A binder for this site on a DUF2018 domain-containing protein from Campylobacterota faced a mixed surface: greasy side chains lay among charged and polar ones, across helices and a loop. Burying nonpolar surface is favorable, but burying a polar group costs energy unless a new partner replaces its water.

Target sequence: MTKYDALFEDEDDIFGGTPLSKFYDIVTQSSSDVVKSQFDSTAKKFAMMEMMLEKYISEDELNKALSHAKIDNSEQLNQKAKSLLIEWTGDIVMRLDS

Starting minibinder, 89 residues: SKREAKRLIRRLRRLLIVANLIIQDPDPEAYLAADKRMLRVVLKKADKVYRKAVANINDPDLSEDIRELREAIAELHGAVAQAMANRHA

Folding the sequences together gives this model.
């Protein structure tokens, strides 16, 4: 099996997988420049959100909430995380040229 | 050419993967106007890429990949129509 054949078989399942598994597949298919651009965009988005949140909650309150997110593991949080992975996957695919 | 057709097929599969992910998005708020707009753009681009892929294959019949992708496009358009009917009744 060639590298090219393996990529088609793993990546080509349109209806299977999860948002996380498809995000990972698309990232590994992408050039380093596309991936770097996506991380830069995501980091800037998170930075902007943190700057806006600082107006309403302290850094200690924010860090405490983030630390508790793993413990809470709420269905609503998980659904939102999956939606973000879908958004990021779409962003990468729309900028891909390969 | 065959190389160009394979490149278009790979691009088409990625577009259809994204379309399916959006349709299956579990967040009830994700189907807001922005997600609906992205889904429309992705499927419209997928239709365009499909037509280019077909034009680059010289075989009298569609290759197995092209046939599979045509069926997937039809299935996804049907899923979109169903999702719209359920949410905009």
């Amino acid at each position: 099996m060639t590298k090219y054949d393996a990529l088609f078989e793993d990546e080509d399942d349109i209806f299977g997988g999860t948002p996380l598994s498809k995000f990972y597949d698309i990232v590994t298919q992408s050039s380093s420049d596309v991936v770097k651009s996506q991380f830069d965009s995501t980091a800037k988005k998170f930075a902007m959100m943190e700057m806006m949140l600082e107006k309403y909650i302290s850094e200690d309150e924010l860090n405490k909430a983030l630390s508790h997110a793993k413990i809470d593991n709420s269905e609503q949080l998980n659904q939102k995380a999956k939606s973000l992975l879908i958004e990021w996957t779409g962003d990468i695919v729309m900028r891909l040229d390969s | 050419s065959k190389r160009e057709a394979k490149r278009l097929i790979r691009r088409l599969r990625r577009l259809l993967i994204v379309a399916n992910l959006i349709i299956q998005d579990p967040d009830p708020e994700a189907y807001l106007a922005a997600d609906k707009r992205m889904l429309r753009v992705v499927l419209k681009k997928a239709d365009k890429v499909y037509r280019k892929a077909v034009a680059n294959i010289n075989d009298p019949d569609l290759s197995e990949d092209i046939r599979e992708l045509r069926e997937a496009i039809a299935e996804l358009h049907g899923a979109v129509a169903q999702a719209m009917a359920n949410r905009h009744a």

Every structure and every effect on binding described here came from computational prediction, not measurement. Each trial mutated the template, meaning the best binder so far, and only a predicted improvement replaced it.

## Trial 1: Arg14 and Ala72

The predicted verdict on Arg14 to Leu with Ala72 to Met was reduced binding. In binder helix 1, Arg14 had lain against the target's Ile26, Val93 and Leu96 and hydrogen-bonded to its Gln29. Leucine kept only Ile26 and Val93. In helix 3, Met72 kept target Phe15 and added Tyr4 and Leu7. Arginine offers both a greasy stem and a polar tip, so its loss may have outweighed those additions, though either mutation could have been responsible.

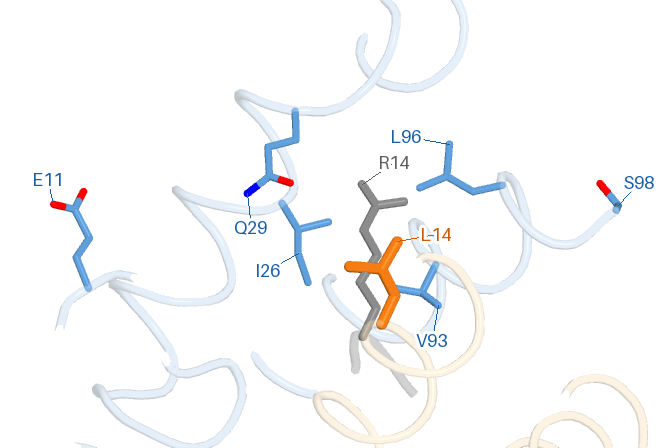
Arg14 to Leu, with the old side chain gray, the new one orange, and target residues including Ile26, Gln29, Val93 and Leu96 blue. Here and below, any dashes link polar atoms that lie close in one sampled model; some don't hold up in repeat predictions, and the text doesn't count them.

## Trial 2: Asn20 and Leu76

For Asn20 to Ile with Leu76 to Met, the computed binding verdict was much worse. Ile20 touched the target loop at Ile14 and Phe15 but could not make asparagine's hydrogen bond to the Ile14 backbone. Met76 only grazed Phe15, which also lost the binder's Ala72 and Glu75. Poorer cover for that aromatic ring plausibly contributed.

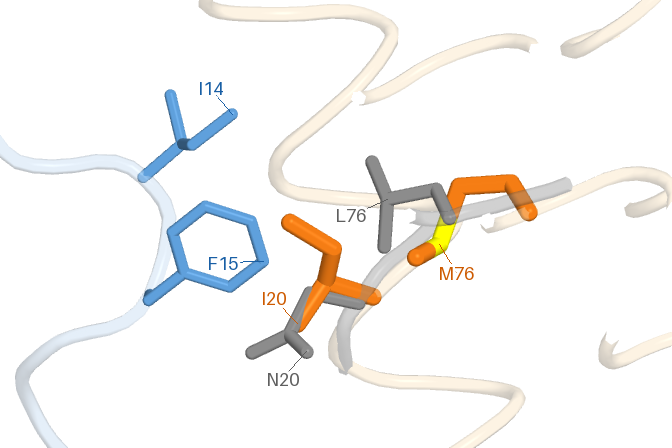
Asn20 to Ile and Leu76 to Met beside target Ile14 and Phe15.

## Trial 3: Arg14 and Leu16

The form carrying Arg14 to Ser and Leu16 to Lys was predicted to grip far less tightly. It could not be placed reliably, so its contacts were unknown. Serine was probably too short to replace arginine, while lysine brought a charge where leucine had met target Ile14.

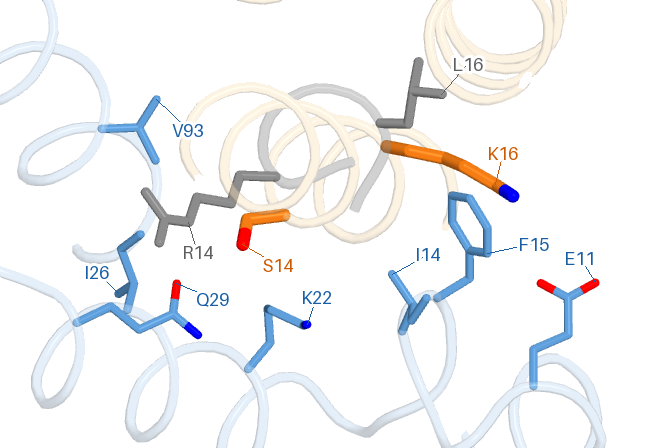
Arg14 to Ser and Leu16 to Lys, with target residues including Ile14, Ile26, Gln29 and Val93.

## Trial 4: Pro26 and Ala72

With Pro26 to Ala and Ala72 to Val, modelled affinity seemed about the same as the template's. Ala26, in a binder loop, gave up proline's contact with target Gln79, while Val72 reached target Ile14 as well as Phe15. Binder Asp25 also lost its hydrogen bond to target Ser83. These changes were apparently minor or offsetting.

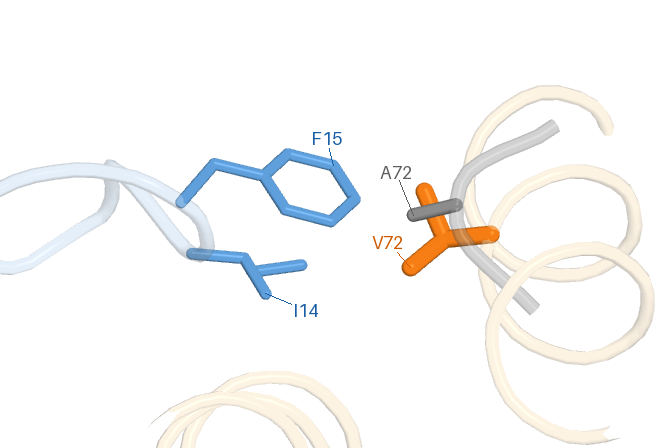
Ala72 to Val beside target Ile14 and Phe15.

## Trial 5: Ile17 and Glu75

After Ile17 to Tyr and Glu75 to Ala, the predicted grip was far looser. Ile17 had met target Ile14 and Lys22, and Glu75 had rested against target Phe15. No dependable arrangement emerged for the variant, so crowding by the tyrosine ring remained only one possibility.

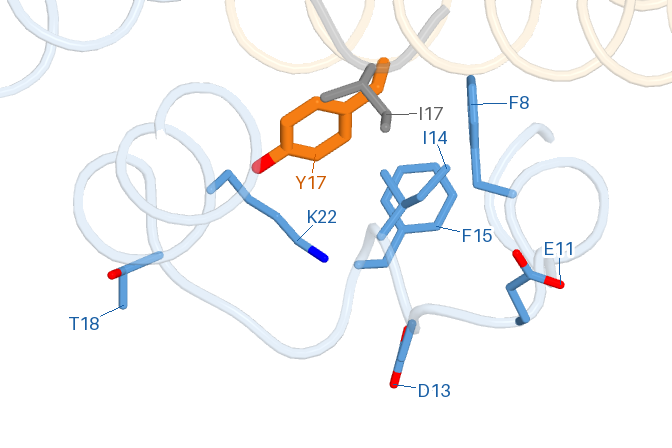
Ile17 to Tyr among target residues including Ile14, Phe15 and Lys22.

## Trial 6: Arg14 and Lys45

The computed verdict on Arg14 to Val with Lys45 to Ile was greatly reduced binding. Lys45, in helix 2, had touched target Met94. Both mutations exchanged long, flexible, charged side chains for short, branched ones. Lost reach may have mattered, but the variant's placement was too uncertain to tell.

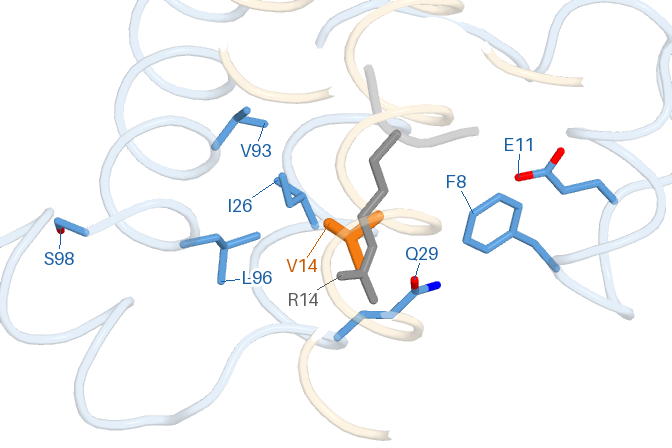
Arg14 to Val, with target residues including Ile26, Gln29, Val93 and Leu96.

## Trial 7: Leu16

For Leu16 to Phe alone, the predicted binding verdict was much worse. Leucine had rested against target Ile14, and the variant had no trustworthy placement. Since both side chains are hydrophobic, this position probably selected for size and shape too.

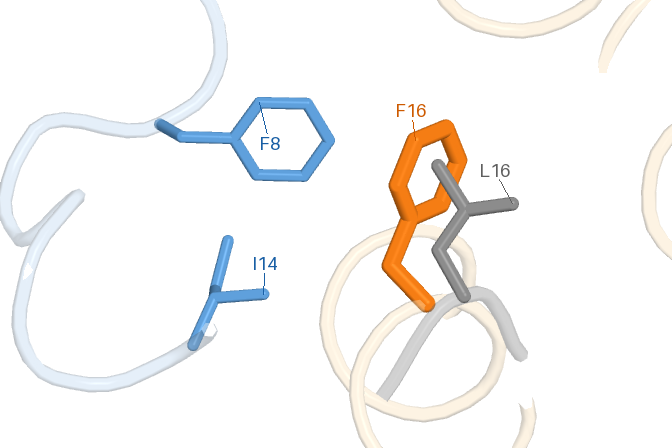
Leu16 to Phe near target Phe8 and Ile14.

## Trial 8: Met84

The Met84 to Gln form was expected to grip about as tightly as the template. Neither side chain at this helix 3 position kept a steady contact with the target, which probably explained the indifference.

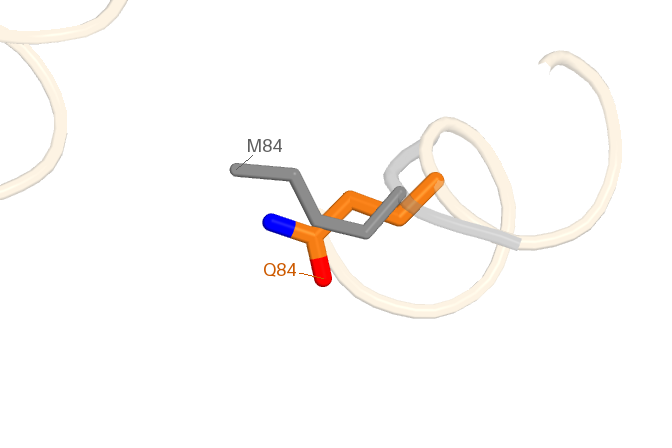
Met84 to Gln, with no target residue close enough to draw.

## Trial 9: Asn20 and Asp27

With Asn20 to His and Asp27 to Asn, computed affinity appeared essentially unchanged. Histidine hydrogen-bonded to the target backbone at Phe15 instead of Ile14 and touched both residues, so one polar group may have substituted for another. Asp27 had leaned on target Gln79, whereas Asn27 only brushed Gln79 and Ser83.

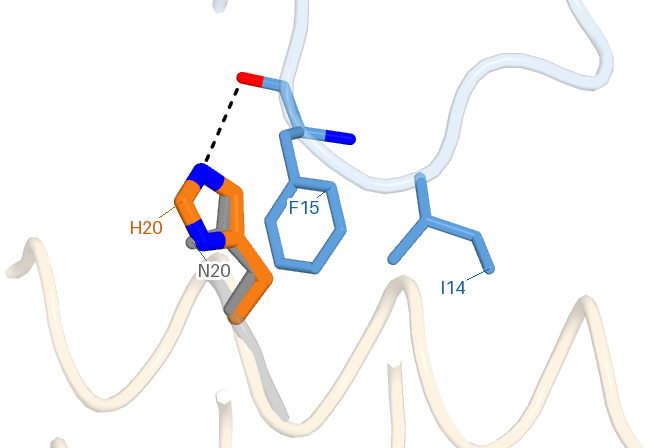
Asn20 to His beside target Ile14 and Phe15.

## Trial 10: Ala74

The Ala74 to Asp variant's modelled grip was hardly tighter or looser than before. Neither residue engaged the target steadily, so the new charge on helix 3 presumably stayed in water.

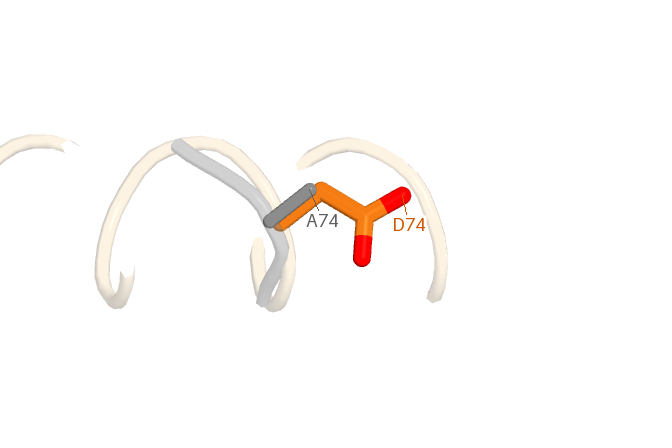
Ala74 to Asp, with no target residue near enough to show.

## Trial 11: Ala72

The predicted verdict on Ala72 to Val alone was roughly unchanged binding. Valine again added target Ile14 to Phe15, but binder Leu76 lost Phe15, and the binder loop lost packing against target Gln79 and Ser83. A local gain seemed to be offset elsewhere.

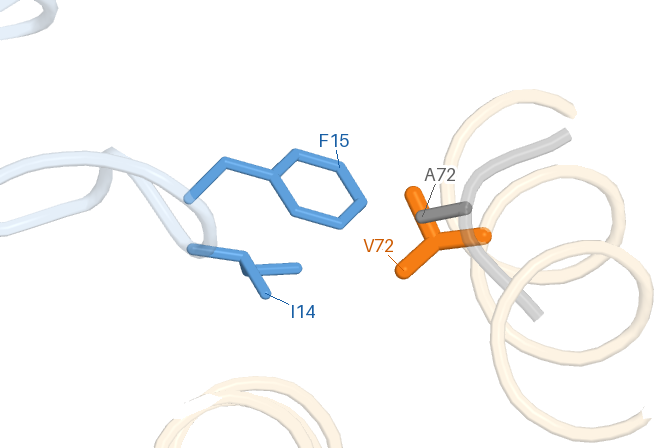
Ala72 to Val next to target Ile14 and Phe15.

## Trial 12: Ala72

For Ala72 to Arg, the computed binding verdict was worse. Arginine still touched target Phe15, but binder Glu75 no longer did, and binder Asn20 lost its hydrogen bond to the target backbone. A long side chain may have disturbed a junction that accommodated alanine or valine.

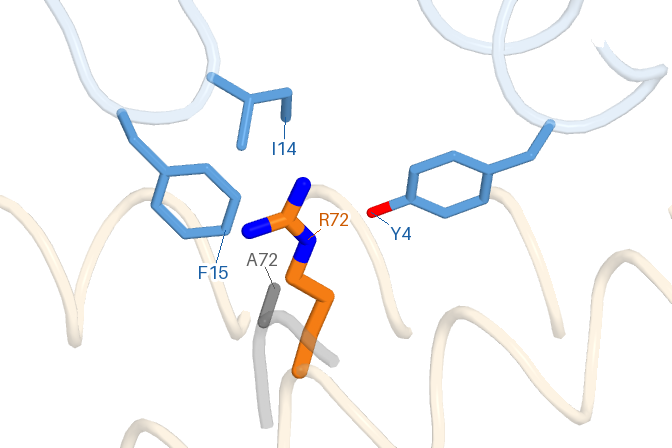
Ala72 to Arg near target Tyr4, Ile14 and Phe15.

## Trial 13: Leu15 and Ala33

The form carrying Leu15 to Tyr and Ala33 to Gly was predicted to grip more tightly, and it became the template. Leu15 had reached only target Val93. Tyrosine spanned Val93, Met94 and Asp97 and hydrogen-bonded to Asp97, while binder Met38, Val41 and Val42 gained contact with Met94. A ring tipped with a hydroxyl suits a greasy patch bordered by an acid. Position 33 had no steady target contact before or after, making tyrosine the likelier cause, although this trial did not separate them.

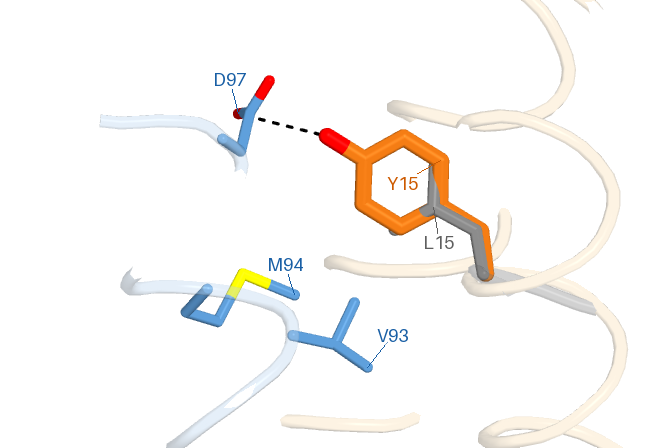
Leu15 to Tyr beside target Val93, Met94 and Asp97.

## Trial 14: Tyr15 and Ile22

With Tyr15 to Asn and Ile22 to Leu, modelled affinity seemed far lower than the new template's. The complex was too uncertain for contacts to be read. Asparagine probably could not span the patch from target Val93 to Asp97. Ile22 had only skimmed target Ile86, but its replacement could also have contributed.

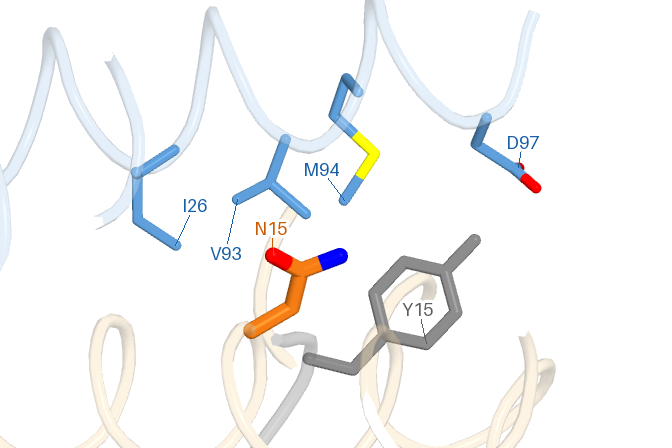
Tyr15 to Asn, laid onto the earlier design's pose, with target Ile26, Val93, Met94 and Asp97.

## Trial 15: Leu69

The Leu69 to Ile variant's predicted grip was tighter, and the mutation joined Tyr15 and Gly33 in the template. Leu69, in helix 3, had scarcely reached target Ile14, and isoleucine made no steady contact. Instead the binder shifted: its Lys6 met target Phe8, its Arg10 met target Tyr4, and its Arg13 formed a salt bridge with target Asp12. Some contacts went, including the hydrogen bond from binder Asn20. Isoleucine branches closer to the backbone and may have altered helix packing, but local contacts did not explain the gain.

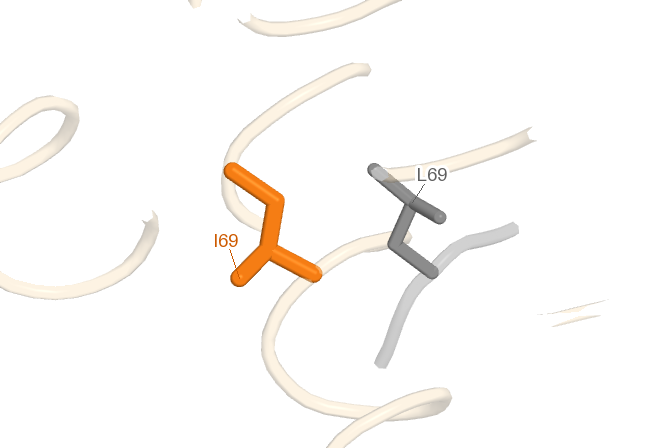
Leu69 to Ile, with the old binder laid onto the new pose and no target residue close enough to draw.

## Trial 16: Ile22

The computed verdict on Ile22 to Trp was greatly reduced binding. Tryptophan turned a glancing touch on target Ile86 into full contact and a backbone hydrogen bond. However, binder Arg13 and Tyr50 lost their polar links to target Asp12, and binder Arg10 left target Tyr4. The bulky ring may have levered these distant contacts apart.

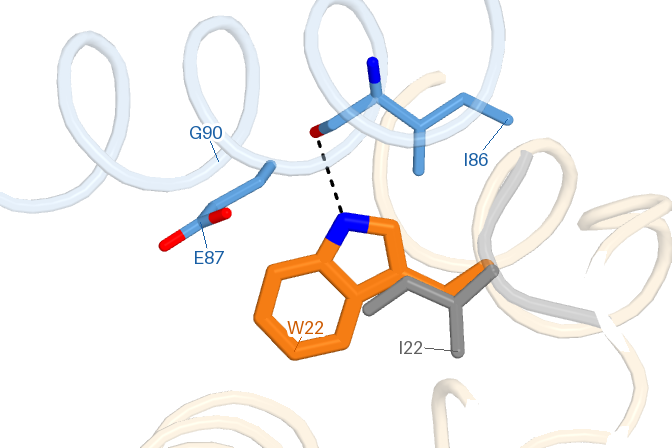
Ile22 to Trp beside target Ile86, Glu87 and Gly90.

## Trial 17: Lys6 and Leu21

For Lys6 to Tyr with Leu21 to Phe, the predicted binding verdict was much worse. Tyr6 lost lysine's contact with target Phe8. Phe21 kept target Pro19, Lys22 and Ile86 but exchanged Thr89 for Thr18. The binder shifted, releasing target Tyr4 and the salt bridge to Asp12. Either new ring could have unseated the start of helix 1.

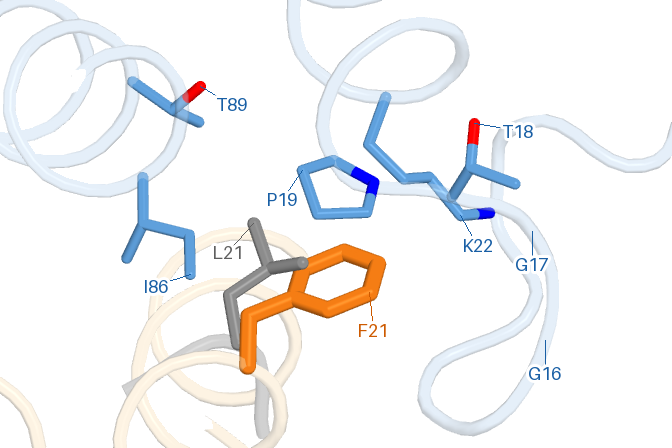
Leu21 to Phe among target residues including Thr18, Pro19, Lys22, Ile86 and Thr89.

## Trial 18: Asn20 and Asp25

The form carrying Asn20 to Arg and Asp25 to Gly was expected to grip far less tightly. Arg20 kept target Phe15 and hydrogen-bonded to the backbone of target Gly16. Gly25 lost aspartate's hydrogen bond to target Ser83 and hardly reached Ile86. Binder Lys6, Ile9 and Arg10 also lost contacts. A floppier loop or the larger arginine might have been responsible.

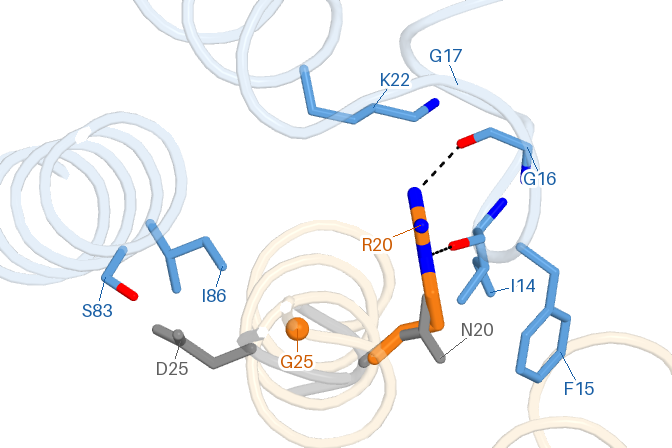
Asn20 to Arg and Asp25 to Gly, with target residues including Phe15, Gly16, Ser83 and Ile86.

## Trial 19: Ile9 and Tyr15

With Ile9 to Ala and Tyr15 to Leu, computed affinity appeared far lower. Ala9 touched target Leu7 instead of Phe8, while Leu15 only grazed target Val93, Met94 and Asp97, without a hydrogen bond. The binder shifted, and its Arg13 lost the salt bridge to target Asp12. This fitted an anchoring role for tyrosine, though Ile9 may also have mattered.

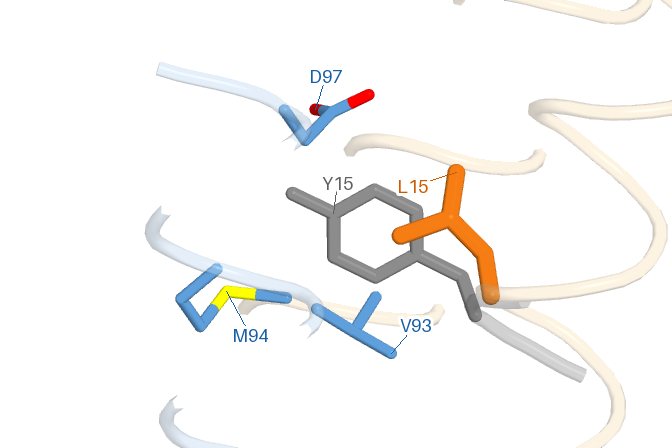
Tyr15 to Leu beside target Val93, Met94 and Asp97.

## What this target wanted

The best design carried Leu15 to Tyr, Ala33 to Gly and Leu69 to Ile, and was predicted to bind far better than the starting one.

Final sequence: SKREAKRLIRRLRRYLIVANLIIQDPDPEAYLGADKRMLRVVLKKADKVYRKAVANINDPDLSEDIREIREAIAELHGAVAQAMANRHA

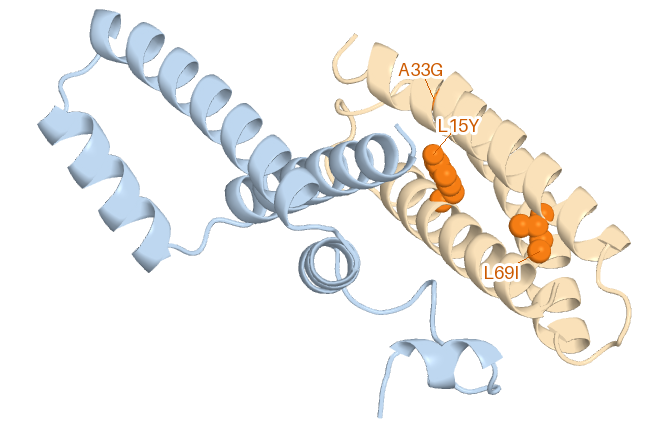
The whole final complex, with the target pale blue, the binder pale orange, and side chains that differ from the start as orange spheres.

The predictions favored an interface carried mainly by binder helix 1. Tyr15 supplied a ring for target Val93 and Met94 and a hydroxyl for Asp97, while Arg14 supplied a long stem and a polar tip reaching target Gln29. Aliphatic side chains at binder positions 16, 17, 18 and 21 fitted against the target's loop and helices. The favored pose also set binder Lys6, Ile9 and Arg10 against target Phe8 and Tyr4, and paired binder Arg13 with target Asp12.

Around this core, the predictions accepted asparagine or histidine at binder position 20, alanine or valine at 72, and polar replacements at 74 and 84, although these were tested only before the pose shifted. They disfavored aromatic bulk at 16 and 22 and arginine at 72. On the weaker evidence of paired mutations, they also disfavored rings at 17 and 21 and shorter side chains at 14 and 15. Above all, they favored preserving the fit of the whole helix over adding contacts at one spot.